A lysine, the first of a pair in a short loop between two helices, marks the site considered here on the core-binding domain of the putative Escherichia coli protein IntB.

Target: RTFKEVAIEWHGTNKKWSEDHAHRVLKSLEDNLFAALGERNIAELKTRDLLAPIKAVEMSGRLEVAARLQQRTTAIMRYAV

Starting antibody Fv: VH: EVKLHQSGAELVNPGASVKISCKAPGYYFSAYNIEWVKQRPGHGLEWIGEIQPAVGKTNYNEKFKDKATFTADTSSNTAYMQLSSLTSDDSAVYYCAKRMKSYWGQGTTVTVSS VL: DIELTQSPSSMYASLGERVTITCKASQDIDDVLNWFQQKPGKSPKTLIYHTDKLSDGVPSRFSGSGSGQDYSLIISSLEFEDMGIYYCLQFDDLPYTFGGGTKLELK

All structures and effects are derived computationally, and none comes from experiment. Binder residues carry HC (heavy chain) or LC (light chain) and are numbered sequentially along each chain; unprefixed residues are the target's. Each candidate is built on and compared with the template, the best design so far.

The first candidate, with HC Y28->K, LC Y49->M, LC D56->Y and LC Y96->L, is a weaker predicted binder. HC Y28 lies against H23, L26 and K27 and hydrogen-bonds to E30, whereas lysine finds no lasting partner. The LC swaps give up contact with S18 and a hydrogen bond to K15. These losses probably outweigh any relief from removing the LC D56 charge beside D20.

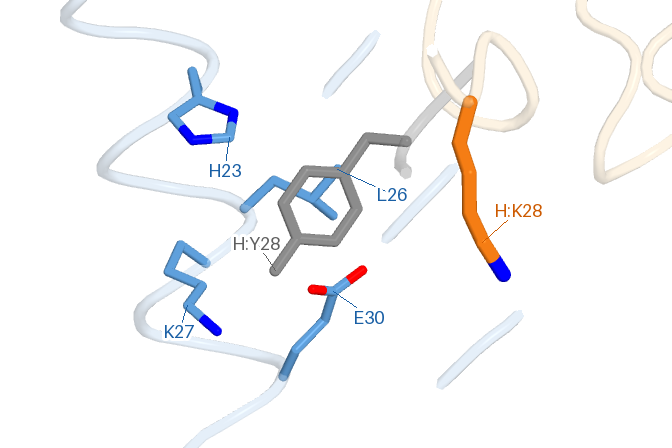
HC Y28->K beside H23, L26, K27 and E30, with the old side chain gray, the new one orange and target residues blue. These views use one predicted model apiece and draw its polar contacts as dashes; some don't hold up in repeat predictions, and the text doesn't count them.

The variant with HC Y32->F, HC N33->T, HC V55->N and HC Y103->H is expected to bind far less avidly than the template. The original residues meet H11 and L26, the G12 backbone, E5 and I8, and E19, respectively. No reliable complex emerges, so the responsible swap is unknown.

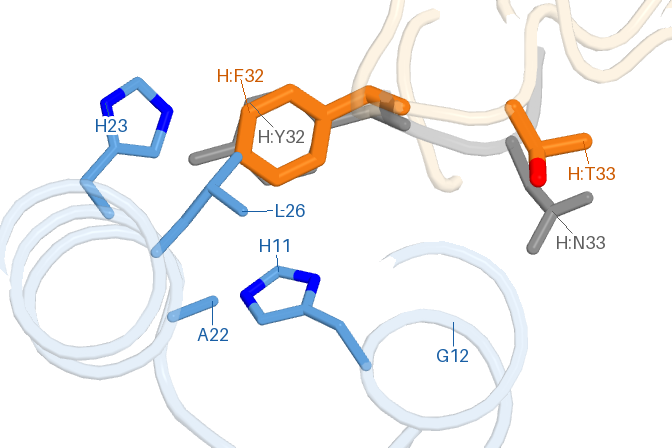
HC Y32->F and HC N33->T near H11, G12 and L26.

With HC Y28->P, HC Y32->W, HC Y103->H and LC V32->A, predicted affinity stays about the same. All three HC positions lose their helix contacts, but HC E35 and HC E50 gain salt bridges to K15, and LC F91 meets K16. A better hold on the loop may offset the losses. The template is unchanged.

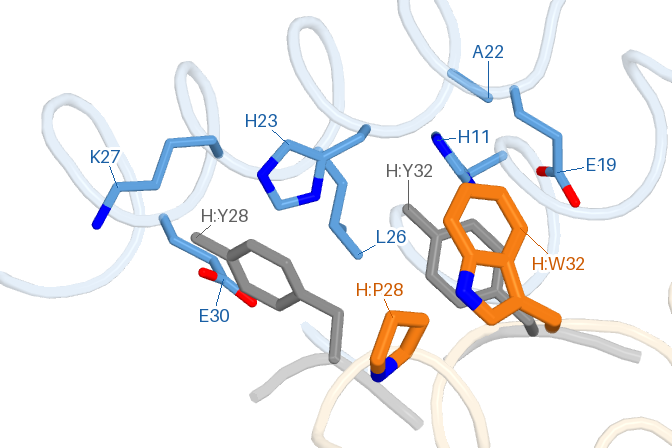
HC Y28->P and HC Y32->W near H11, H23, L26 and E30.

For HC K101->N alone, computed affinity is higher than the template's. In CDR-H3, the lysine rests against E19 and hydrogen-bonds to the K15 backbone; asparagine bonds to the backbones of both K15 and W17. A short, neutral amide seems to fit the loop's main chain better. Elsewhere, HC Y28 trades H23 and K27 for I8. This candidate becomes the template.

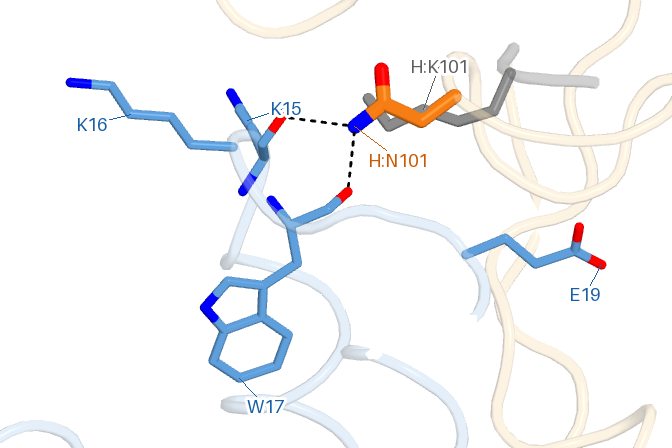
HC K101->N beside K15, K16, W17 and E19.

Together, HC Y27->V, HC Q52->R, HC Y103->F and LC D56->S push predicted binding sharply downward. In the template, HC Y27 spans H23, L26, K27 and E30, while HC Q52 bonds to the I8 backbone. Valine may be too short and arginine too long for these roles, though the variant cannot be placed with confidence.

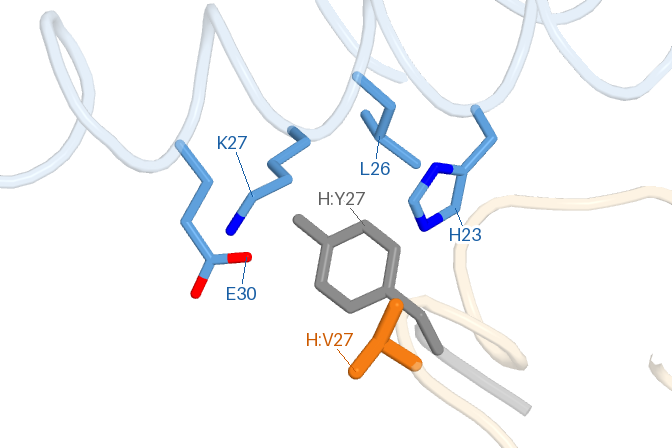
HC Y27->V beside H23, L26, K27 and E30.

Relative to the template, HC Y27->W, HC A54->S, HC N101->K and LC D30->Y make a much poorer predicted binder. The swaps undo the asparagine gain, remove an acid paired with K16, and alter residues touching I8 and the H23 helix. Without a dependable model, their separate costs remain unclear.

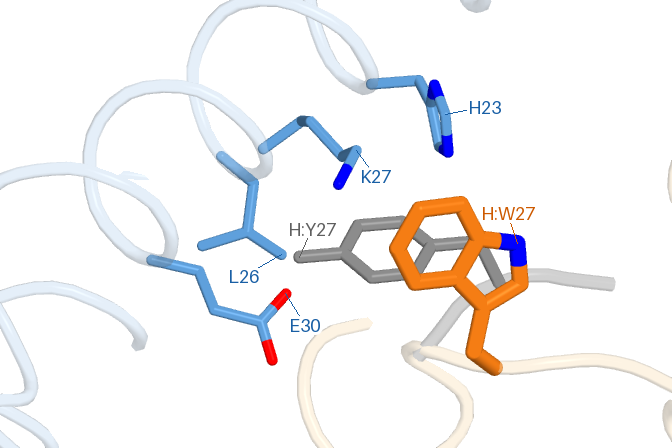
HC Y27->W beside H23, L26, K27 and E30.

The candidate carrying HC Y32->K, HC Y103->I, LC Y49->V and LC F91->Y is modelled as a far weaker binder. It removes aromatic rings from H11 and L26, from E19, and from W17 and S18, and adds a hydroxyl to the ring against K15. Lost packing is a plausible cause, but the binding geometry is uncertain.

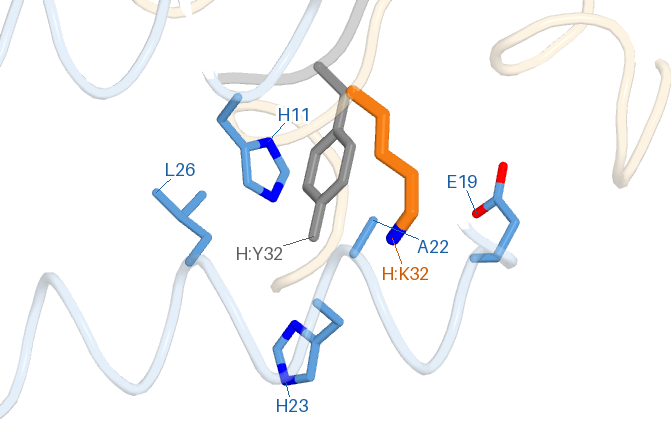
HC Y32->K near H11, A22 and L26.

A variant combining HC Y27->R, HC R99->W, HC N101->D and HC Y103->R is expected to bind much less avidly. HC R27 forms a salt bridge with E30 in place of the tyrosine's broad packing. HC W99 and HC D101 lose the backbone hydrogen bonds to N14, K15 and W17, and the aspartate sits near E19, where it is probably repelled.

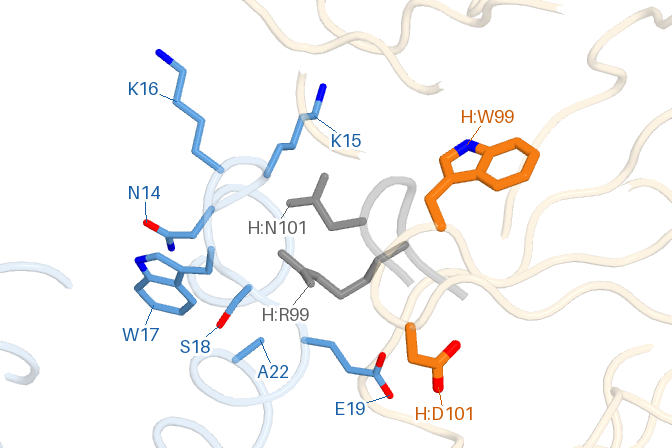
HC R99->W and HC N101->D near N14, K15, W17 and E19.

With HC A31->F, HC Q52->N, HC R99->K and HC N101->K, predicted affinity falls steeply. The first two positions touch I8 in the template, and the others hold the loop backbone. Lysine may be unable to reproduce the hydrogen bonds of arginine and asparagine, although no trustworthy structure is available to confirm this.

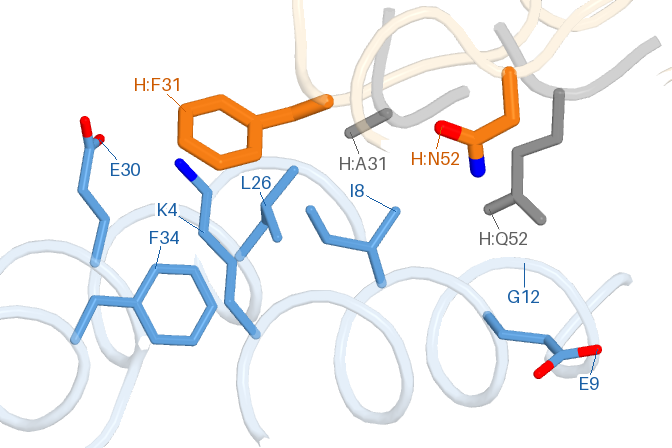
HC A31->F and HC Q52->N near I8, E9 and L26.

For HC N33->R, HC S102->Q, HC Y103->R and LC D30->N, computed affinity is lower than the template's. HC R33 keeps the G12 backbone bond, and HC R103 gains a salt bridge to E19. These apparently cannot make up for the lost bonds from HC S102 to E19, LC D30 to K16, and HC N101 to K15.

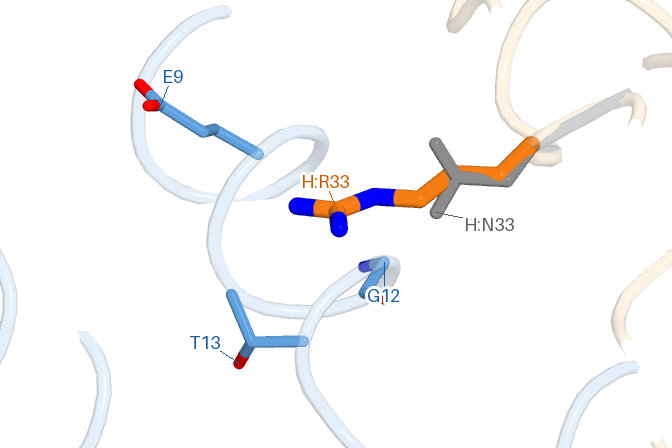
HC N33->R beside E9, G12 and T13.

Jointly, HC N33->S, HC S102->N, LC D30->T and LC Y49->P drive modelled binding far downward. The replaced residues bond to G12, E19 and K16 and lie against W17 and S18, so the swaps may loosen the loop on several sides. Their new contacts cannot be reliably assigned.

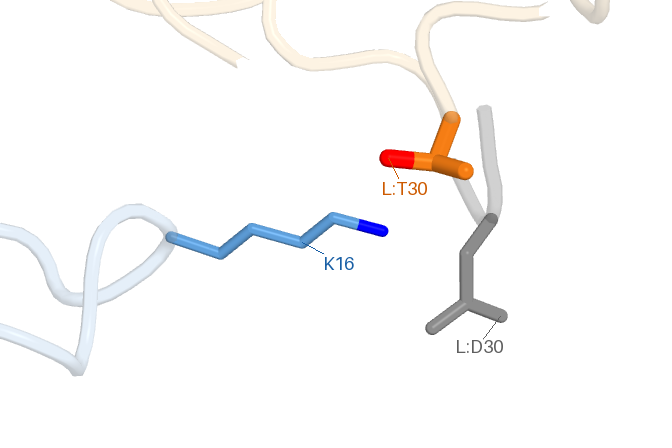
LC D30->T beside K16.

Compared with the template, HC A31->Y, HC N33->F, HC Q52->L and LC S55->K yield a better predicted binder. HC Y31 presents a larger surface to I8 and L26. HC F33 and HC L52 exchange backbone hydrogen bonds for packing, the former on G12 and K15, the latter on I8 and E9. HC E35 gains a salt bridge to K15, while LC K55 only grazes E19. Nonpolar bulk seems to suit the helix face around I8 and G12, though no swap is isolated. All four enter the template.

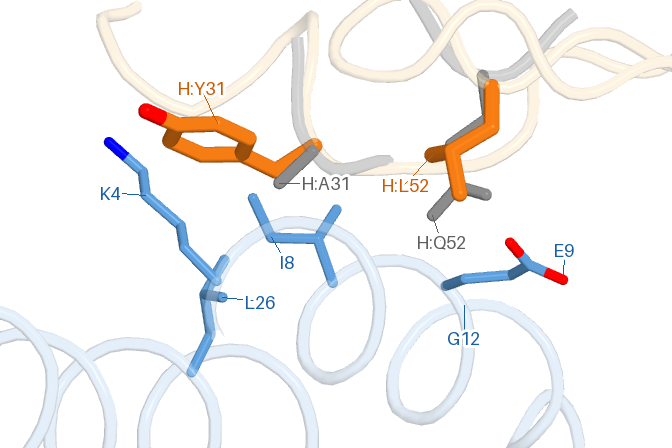
HC A31->Y and HC Q52->L near I8, E9, G12 and L26.

The candidate with HC L52->W, HC K57->Q, HC Y103->R and LC K55->T is a far weaker predicted binder. HC L52 and HC K57 together cover I8 and E9, whereas the other two positions merely brush E19. Tryptophan may crowd the helix, but the variant has no well-defined placement.

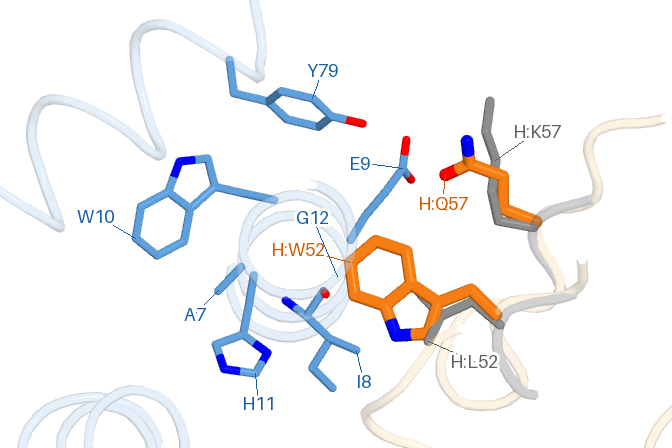
HC L52->W and HC K57->Q, laid onto the template's pose, near I8, E9 and G12.

The variant bearing HC Y28->K, HC Y32->R, HC N101->S and HC Y103->R is expected to bind far less avidly. HC K28 pairs with E30 and HC R32 still touches H11, but neither covers L26 as the tyrosines do. HC S101 loses the loop backbone bonds, the binder shifts, and both salt bridges to K15 break. New charge pairs appear to be poor compensation.

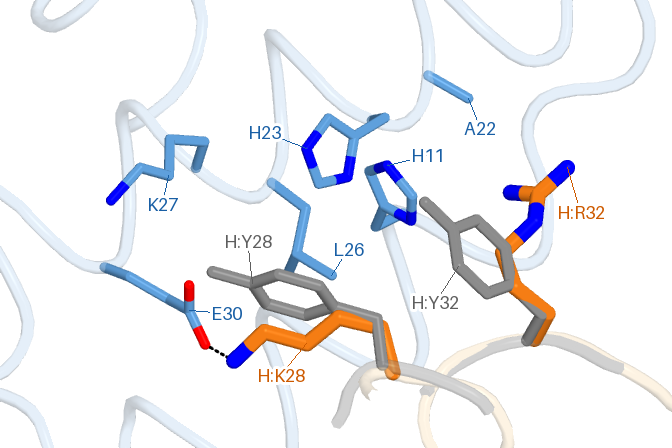
HC Y28->K and HC Y32->R near H11, H23, L26 and E30.

With HC S30->T, HC M100->P, LC V32->N and LC Y96->F, predicted affinity goes up. Proline rests against K15, where methionine makes no stable contact, and LC F96 stays against K15 despite losing the tyrosine's hydrogen bond. HC T30 remains off the target, and LC N32 only skims K16. Closer enclosure of the K15 hydrocarbon chain may explain the joint gain. All four swaps are carried forward.

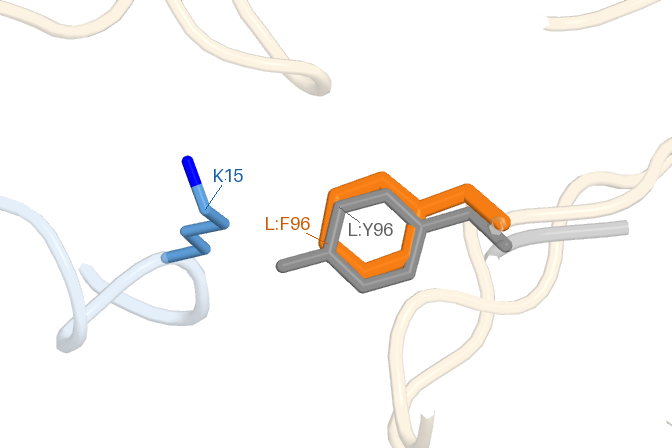
LC Y96->F beside K15.

On its own, LC F91->S pushes predicted binding strongly downward. Phenylalanine lies against K15 and K16, whereas serine offers only a backbone hydrogen bond to K15. Despite some new polar contacts elsewhere, HC E35 and HC E50 lose their salt bridges to K15, and HC R99 releases W17. The nonpolar ring probably holds the loop in position for these partners. The swap is not kept.

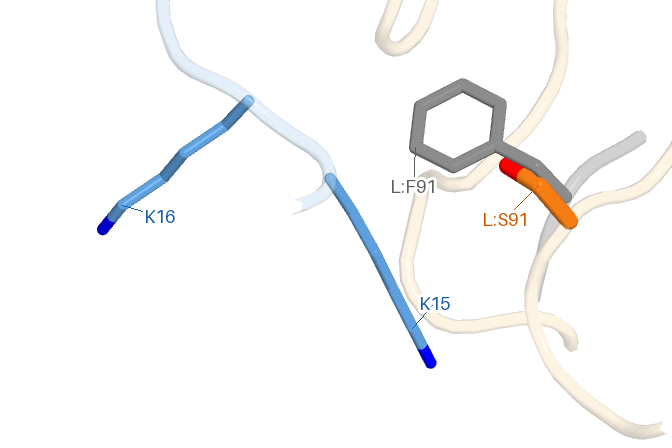
LC F91->S beside K15 and K16.

The best design carries HC S30->T, HC A31->Y, HC N33->F, HC Q52->L, HC M100->P, HC K101->N, LC V32->N, LC S55->K and LC Y96->F. It is predicted to bind far better than the starting Fv, with a confidently modelled interface.

Final Fv: VH: EVKLHQSGAELVNPGASVKISCKAPGYYFTYYFIEWVKQRPGHGLEWIGEILPAVGKTNYNEKFKDKATFTADTSSNTAYMQLSSLTSDDSAVYYCAKRPNSYWGQGTTVTVSS VL: DIELTQSPSSMYASLGERVTITCKASQDIDDNLNWFQQKPGKSPKTLIYHTDKLKDGVPSRFSGSGSGQDYSLIISSLEFEDMGIYYCLQFDDLPFTFGGGTKLELK

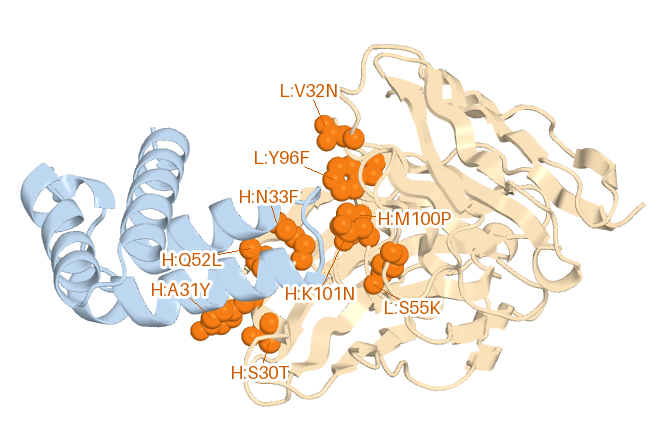
The final complex, with the target pale blue, the binder pale orange and side chains that differ from the start as orange spheres.

The predictions favor a binder that encloses K15, with nonpolar rings at LC F91, LC F96 and HC P100 and acids at HC E35 and HC E50. They also favor side chains that hydrogen-bond to the loop backbone, as HC R99 and HC N101 do. Only LC F91 and HC N101 are supported by single swaps; the other preferences are inferred from contacts and grouped changes.

On the helices, the favored pattern is hydrophobic or aromatic cover for I8, G12 and L26, from HC Y28, HC Y31, HC Y32, HC F33 and HC L52, with HC K98 and HC S102 as polar partners for E19. The predictions argue against serine in place of LC F91, an acid beside E19, and trading the CDR-H1 tyrosines for charged residues, even where a new salt bridge forms.